Engineer: The target is RelE, an mRNA-degrading toxin from a Streptomyces RelBE system: MVWEHHAMNEFRRLRAIDPVGAKAAAAAVRALADDPRPEAAHASGASGYYRLHVDTWRILYRPDGDTITVHVLKVGRST
The starting nanobody, numbered sequentially, is: DVQLQASGGGSVQAGGSLRLSCVASQNILIFRSLGWYRQVPGSQRERVALIAKTITAEAGSVEGRFTISRDNAKNSIYLQMNNLKPEDSAVYYCRAYLDTEYWGQGTQVTVSS

A model of the two together, with the target as the first chain:
């Protein structure tokens, strides 16, 4: 599991705001090692990128062999 | 539409336990996540627990004491609260999230010393 630097920085920022959501997002990212294309993930364009949804969290990642790279994390607005 | 009915609150002594229930009017498997929040007067709601698919998480302040769970057959989620403290006193709200948020009406928990 590899996190790009700005993805890790964004995770830390978002965790300060939503620590419970961050725990769930981190667990979902770890689970990608066993199932890189879970039901909660959708293909994101071409080129092997996927978007994982966990609560309001959205995680862009790329499986590449036995390595998964986390590229972007975002939190959607709730109403 | 989606409706959530929370119950199970009450008054207990410190060290006691309560189990909150939340029954949904829809199949709870349709939601991206379900959870529990709490609010004391004058403060913002704080998230206490979350289920997203097979993943559960609880706030650090309640870790080891509170456990979220669900029963899909009863369209329900629960919050088991053990070793309750006076600072856990609040109105507890269940929440379901799909593309928007749905909230229960709340259930009061009061923990006395």
């Amino acid at each position: 599991m590899v996190w790009e630097h700005h993805a890790m920085n964004e995770f830390r920022r978002l965790r300060a705001i939503d620590p419970v959501g961050a725990k769930a997002a981190a667990a979902a990212v770890r689970a990608l090692a066993d199932d890189p294309r879970p039901e909660a993930a959708h293909a994101s364009g071409a080129s092997g990128y996927y978007r994982l949804h966990v609560d309001t969290w959205r995680i862009l990642y790329r499986p590449d062999g036995d390595t998964i790279t986390v590229h972007v994390l975002k939190v959607g607005r709730s109403t | 539409d989606v409706q959530l009915q929370a119950s199970g609150g009450g008054s207990v002594q410190a060290g006691g336990s309560l189990r909150l229930s939340c029954v949904a009017s829809q199949n709870i498997l349709i939601f991206r996540s379900l959870g529990w929040y709490r609010q004391v007067p004058g403060s913002q709601r704080e998230r206490v627990a979350l289920i997203a698919k097979t993943i559960t998480a609880e706030a650090g302040s309640v870790e080891g004491r509170f456990t979220i769970s669900r029963d899909n057959a009863k369209n329900s989620i629960y919050l088991q609260m053990n070793n309750l403290k006076p600072e856990d006193s609040a109105v507890y709200y269940c929440r379901a999230y799909l593309d928007t948020e749905y909230w229960g009406q709340g259930t009061q928990v009061t923990v006395s010393s």
Where does it sit?

Analyst: CDR2 lies along the target helix bearing Lys23 and Ala24, while CDR1, CDR3 and framework Arg47 surround target Asp55. All structures and outcomes here are model predictions, and experiments might disagree. Each round modifies the template, our best design so far.

Engineer: Binder Arg32 hydrogen-bonds to target His53, Ile55 rests on the helix's alanines, and Tyr97 against target Asp55 and Thr56. Would Arg32Lys + Ile55Val + Tyr97Leu give a better binder?

Analyst: No, a predicted equivalent, so the template stays. Valine keeps the alanine contacts, apparently enough there. Leucine retains only Asp55, and lysine trades His53 for proximity to positive target Arg58.

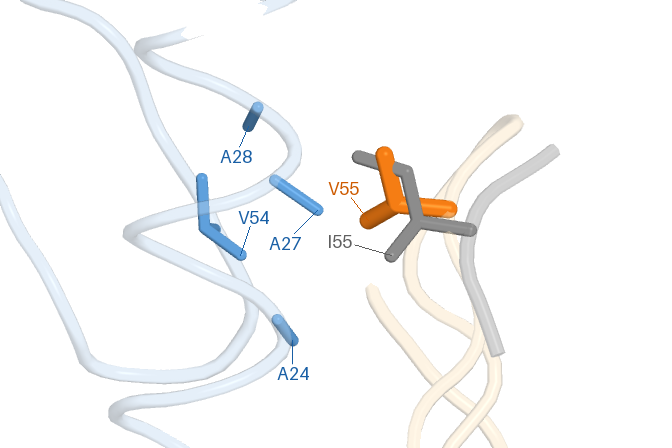
Ile55Val beside target Ala24, Ala27 and Ala28, with the old side chain gray, the new orange and the target blue. The close-ups each come from a single predicted structure, whose polar contacts are dashed; the text counts only contacts that most of the models share.

Engineer: Binder Ala57 touches target Lys23; Asp99 has no stable partner. Does Ala57Gly + Tyr97Leu + Asp99Ser at least match the template?

Analyst: No, it is predicted to fall far short. Gly57 and Ser99 hold nothing, and binder Glu58 and Glu63 also release Lys23. Glycine may loosen CDR2.

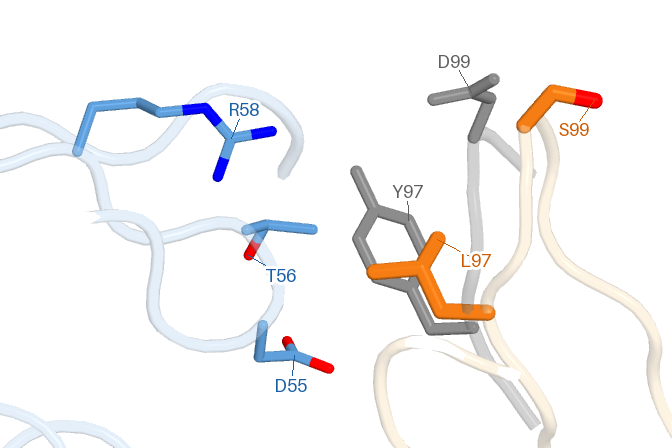
Tyr97Leu and Asp99Ser near target Asp55, Thr56 and Arg58.

Engineer: Binder Ser33 hydrogen-bonds to target Asp55, and Ala59 grazes the helix. Does Ser33Gly + Ile55Phe + Ala59Phe strengthen or weaken the complex?

Analyst: It weakens the modelled complex. The nanobody docks differently, with Phe55 on target Leu14, Ile17 and Val75, and Phe59 on target Thr56. Losing serine's hydroxyl may remove an anchor.

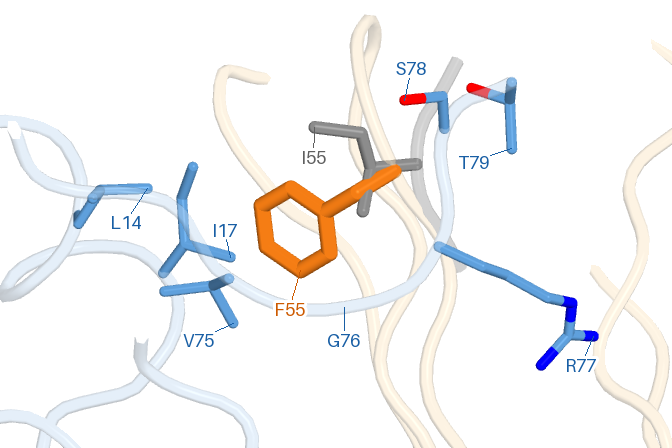
Ile55Phe near target Leu14, Ile17 and Val75, with the old binder overlaid on the new pose.

Engineer: Would Ala57Val + Tyr97Leu, changing the contacts with target Lys23 and Asp55, improve binding?

Analyst: No, the prediction is far worse, with no reliable placement. Leu97 was tolerated in round one, so suspicion falls on valine against the helix.

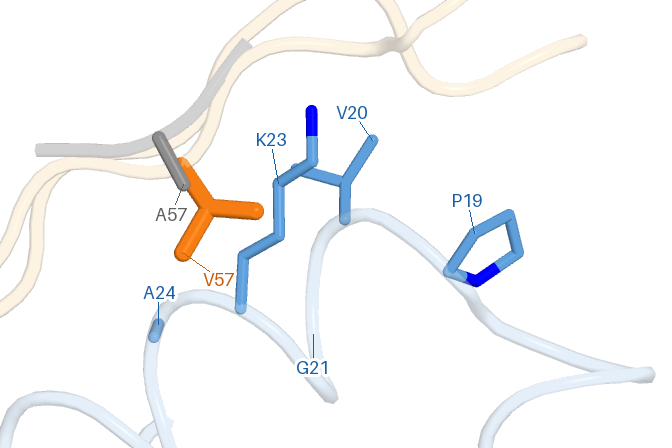
Ala57Val overlaid on the earlier pose, near target Val20, Lys23 and Ala24.

Engineer: Arg32Thr + Tyr97Thr shortens the residues on target His53 and Asp55. Does it hold its own?

Analyst: No, it is predicted to fall short. Both threonines touch His53, and Thr32 bonds to its backbone, but Thr97 misses Asp55 and Thr56, perhaps the greater cost.

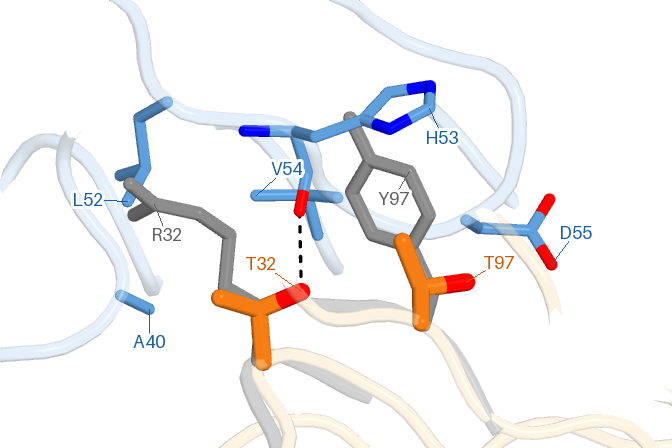
Arg32Thr and Tyr97Thr near target Leu52, His53 and Val54, with the old binder overlaid on the new pose.

Engineer: Binder Ala52 brushes target Val54, and Ile55 covers the alanines. What does Ala52Lys + Ile55Phe do to the complex?

Analyst: It is predicted to weaken it greatly, and no convincing pose emerges. A long, charged lysine may not fit beside Val54.

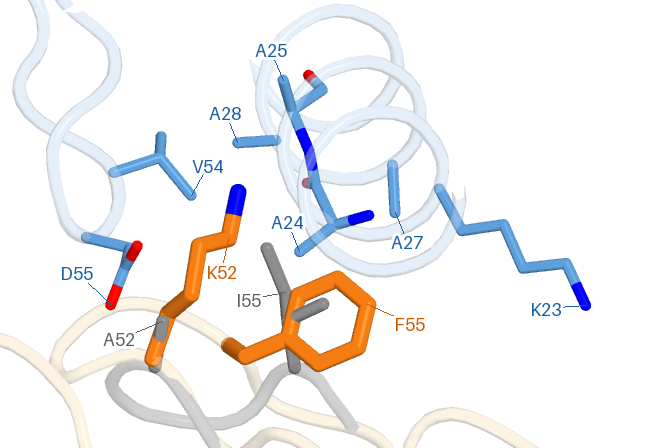
Ala52Lys and Ile55Phe overlaid on the earlier pose, near target Ala24, Ala28 and Val54.

Engineer: Would Arg32Tyr + Ser33Ala + Glu101Ser be worth ordering? The first two remove hydrogen bonds to target His53 and Asp55; Glu101 only skims target Thr79.

Analyst: No, it is predicted to be far worse, with uncertain docking. Those hydrogen bonds may help position CDR1.

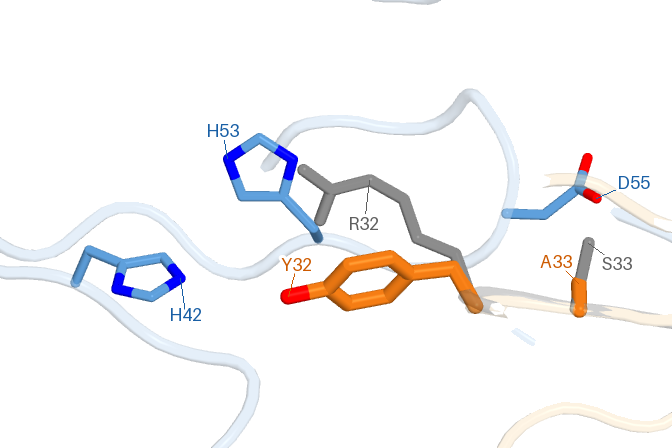
Arg32Tyr and Ser33Ala overlaid on the earlier pose, near target His53 and Asp55.

Engineer: Ile55Tyr + Ala59Asp + Tyr97Trp alters two helix contacts and the one at target Asp55 and Thr56. Does it clear the template's bar?

Analyst: No, it computes as far worse, without a dependable pose. Two bulkier side chains and a new charge arrive together, so the cause is unresolved.

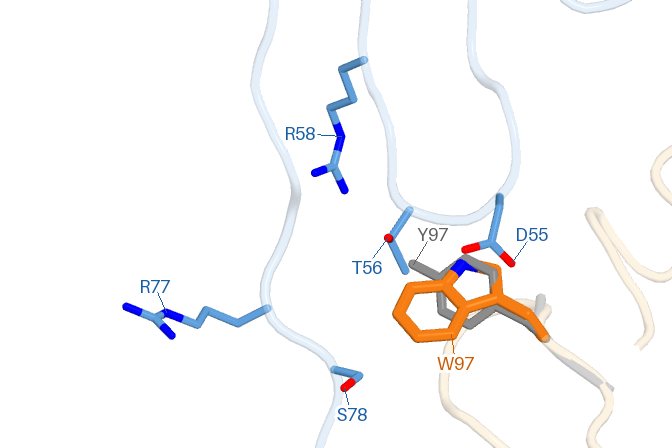
Tyr97Trp overlaid on the earlier pose, near target Asp55, Thr56 and Arg58.

Engineer: Binder Lys53 forms a salt bridge with target Glu39, and Tyr97 still covers target Asp55 and Thr56. Is the complex stronger or weaker with Lys53Asn + Tyr97Leu?

Analyst: Stronger in the model, and this becomes the template. Asn53 lightly touches target Ala40 and His53; Leu97 meets target Asp55 and Ser78. The bridge seems dispensable, perhaps because exposed ion pairs add little.

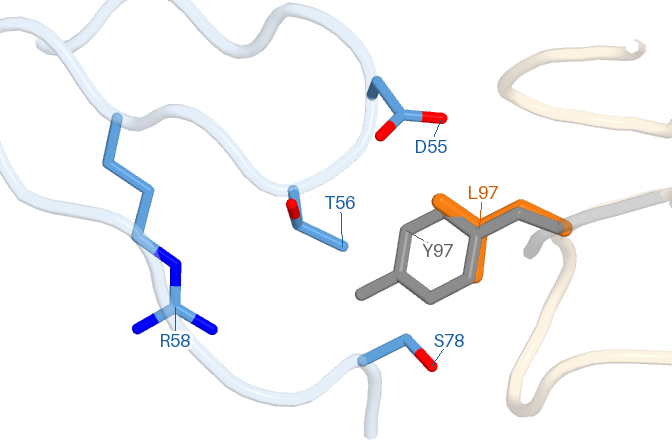
Tyr97Leu near target Asp55, Thr56 and Ser78.

Engineer: On the target helix, binder Ile55 covers three alanines, Ala57 touches Lys23 and Ala24, and Glu58 makes a backbone hydrogen bond to Lys23. Would Ile55Phe + Ala57Thr + Glu58Tyr bind better?

Analyst: Yes, by prediction, and all three carry forward. Phe55 covers target Ala27 and Ala28, Tyr58 keeps the backbone bond, and Thr57 bonds to target Val20's backbone. Binder Asn53 now bonds to target His53's backbone too. These bonds plausibly steady CDR2, though no substitution is isolated.

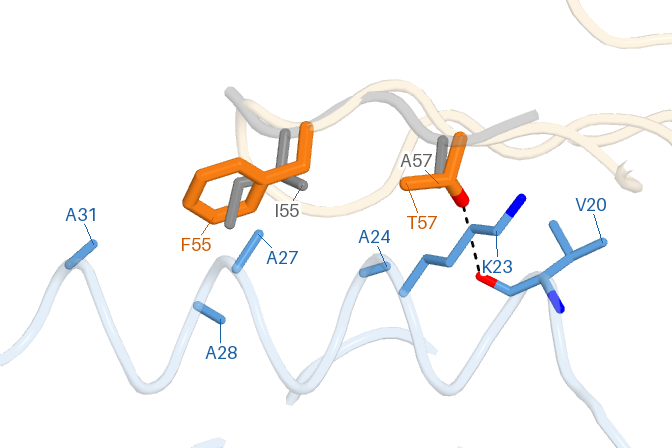
Ile55Phe and Ala57Thr along target Val20, Lys23, Ala24, Ala27 and Ala28.

Engineer: Asn53Lys + Thr57Val replaces both residues bonded to the target backbone. Is it at least as good?

Analyst: No, it is predicted to fall far short, with no trustworthy pose. Valine has threonine's shape without its hydroxyl, so a branch here may only pay when it hydrogen-bonds.

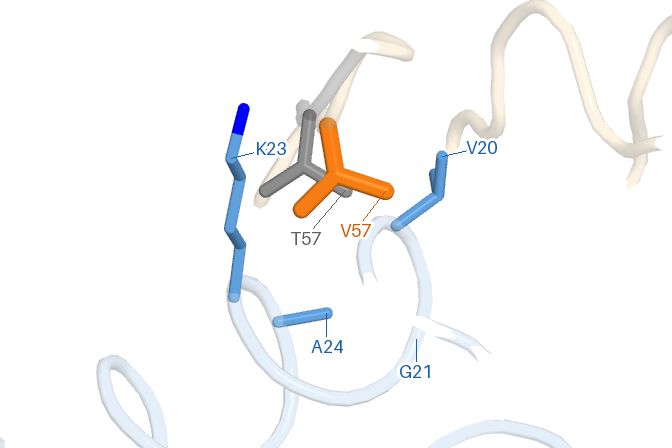
Thr57Val overlaid on the earlier pose, near target Val20, Lys23 and Ala24.

Engineer: Binder Leu97 lies against target Asp55 and Thr56; Leu98 has no lasting contact. Does Leu97Val + Leu98Phe strengthen or weaken things?

Analyst: It weakens predicted binding. Valine hardly reaches either residue, probably being too short, and Phe98 finds no partner.

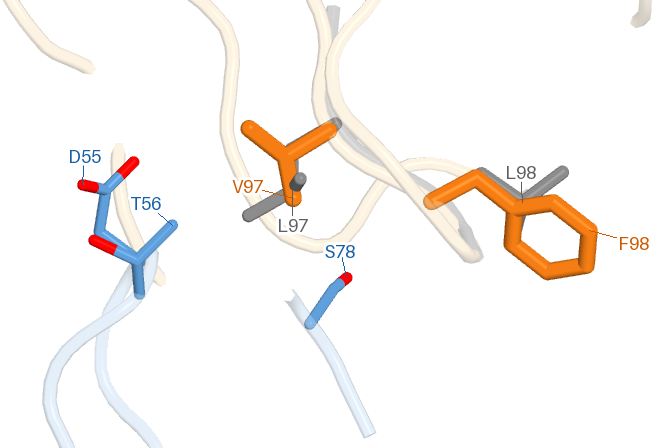
Leu97Val and Leu98Phe near target Asp55, Thr56 and Ser78.

Engineer: Would Asn53Lys + Phe55Val + Thr57Ala be an improvement? It replaces the two backbone-bonding residues and the ring on target Ala27 and Ala28.

Analyst: No, the prediction is far worse. Lys53 regains target Glu39, and Val55 and Ala57 sit on the helix, but apparently cannot replace those bonds and the ring.

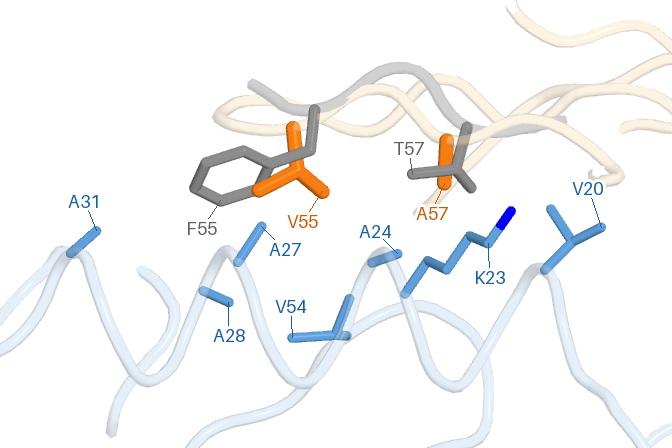
Phe55Val and Thr57Ala near target Val20, Ala24, Ala27 and Ala28.

Engineer: Binder Arg32 now sits near target Arg58, and Thr54 has no regular contact. Does Arg32Lys + Thr54Gly measure up?

Analyst: Yes, it is predicted to surpass the template and replaces it. Neither new residue holds the target. Less charge repulsion or an easier CDR2 turn could be responsible; the contacts don't settle it.

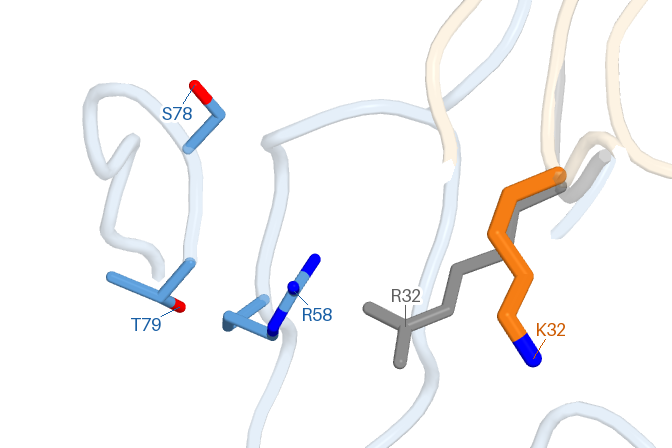
Arg32Lys with target Arg58, Ser78 and Thr79.

Engineer: Binder Ser33 and Leu97 touch target Asp55, while Asn53 holds target His53 and Val54. How does Ser33Asn + Asn53Met + Leu97Asn affect the complex?

Analyst: It sharply weakens predicted binding, leaving no credible pose. Methionine lacks asparagine's hydrogen-bonding amide, and Asp55's surroundings change too, so blame may be shared.

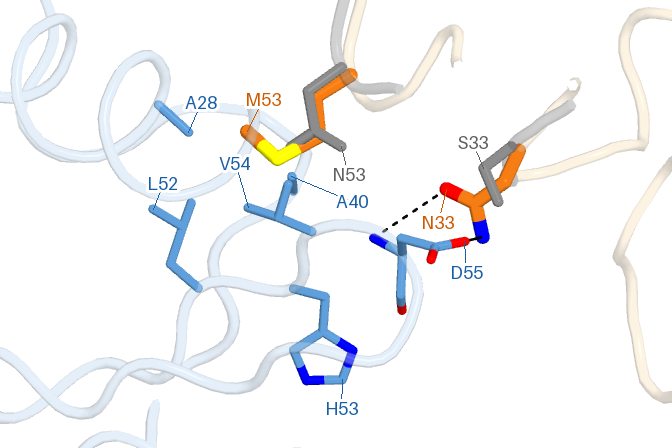
Asn53Met and Ser33Asn near target His53, Val54 and Asp55.

Engineer: Binder Tyr58 has its backbone bond to target Lys23, and Arg95 forms a salt bridge with target Asp55. Would Tyr58Thr + Arg95His be better?

Analyst: No, it is predicted to be far worse. Thr58 keeps the bond, but shorter, mostly neutral histidine loses Asp55, the likelier cause. A new bridge from binder Glu101 to target Arg77 doesn't compensate.

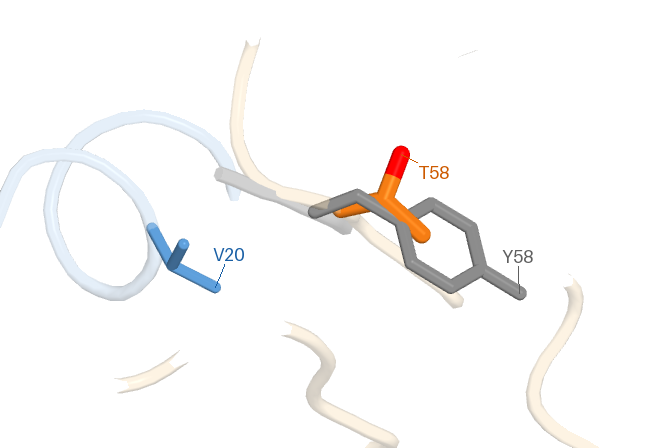
Tyr58Thr near target Val20.

Engineer: Binder Phe55 and Thr57 grip the helix, and Glu101 touches target Ser78. Does Phe55Trp + Thr57Ile + Glu101Gln match the template?

Analyst: No, it computes as far worse, with no settled pose. Isoleucine repeats valine's branching without a hydroxyl, and tryptophan may be oversized.

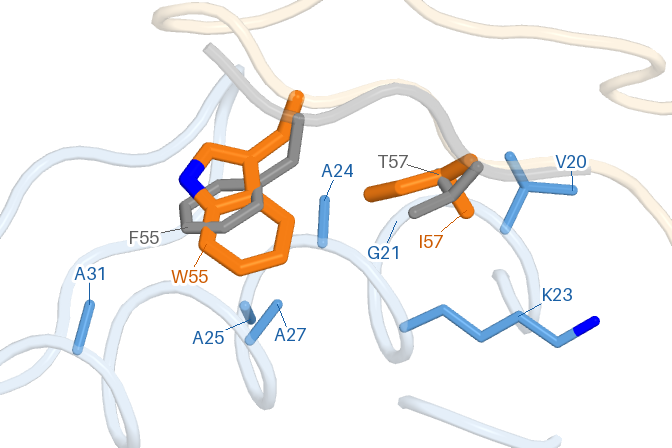
Phe55Trp and Thr57Ile overlaid on the earlier pose, near target Val20, Ala24 and Ala27.

Engineer: Binder Ala52 grazes target Val54 and Asp55, and Thr100 makes no steady contact. Does Ala52Ile + Thr100Ile strengthen or weaken the complex?

Analyst: It weakens the modelled complex greatly. Ile52 presses on both residues, while Ile100 merely brushes target Thr79. Binder Ser33 and Leu50 lose packing against Asp55, and Asn53 loses its backbone bond, suggesting that bulk at 52 displaces its neighbours.

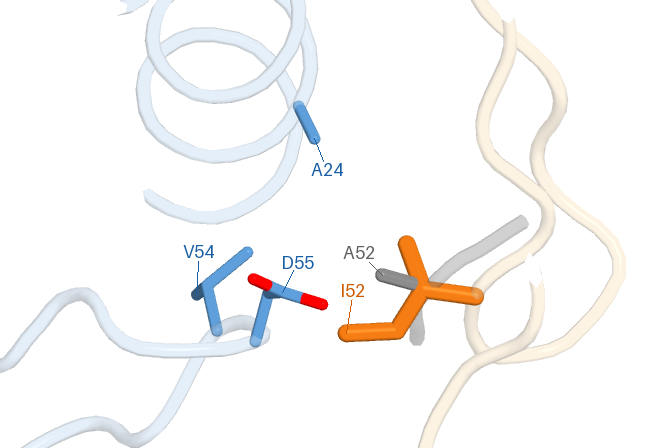
Ala52Ile near target Ala24, Val54 and Asp55.

Engineer: Which design is best overall?

Analyst: Round fourteen's, predicted to bind far better than the start, with a confidently modelled interface. It carries Arg32Lys + Lys53Asn + Thr54Gly + Ile55Phe + Ala57Thr + Glu58Tyr + Tyr97Leu: DVQLQASGGGSVQAGGSLRLSCVASQNILIFKSLGWYRQVPGSQRERVALIANGFTTYAGSVEGRFTISRDNAKNSIYLQMNNLKPEDSAVYYCRALLDTEYWGQGTQVTVSS

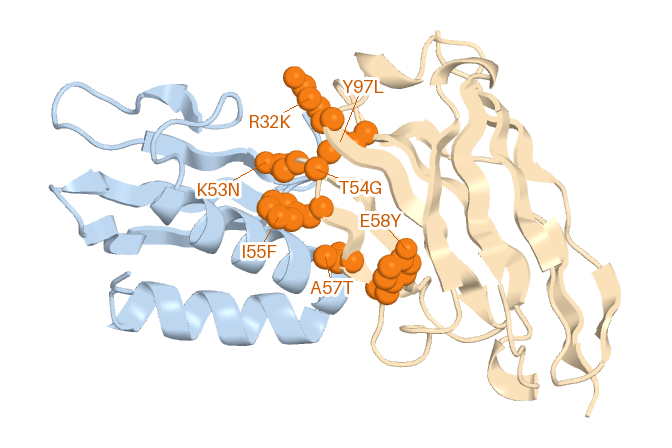
The final complex, with the target pale blue, the binder pale orange and changed side chains as orange spheres.

Engineer: What does this target want from a binder?

Analyst: The predictions favor surrounding target Asp55 with Ser33's hydroxyl, the positive charges of Arg47 and Arg95, and packing from Leu50 and Leu97. Binder Arg47 also pairs with target Asp18, and Glu63 with target Lys23. In CDR2 they favor compact polar residues that bond to the target backbone, Asn53 and Thr57, with Phe55 over the helix's alanines.

They disfavor enlarging Ala52, replacing Ser33 or Arg95, shortening Leu97, and putting glycine, valine or isoleucine at binder position 57. Because the substitutions came in groups, each single-position preference remains an inference.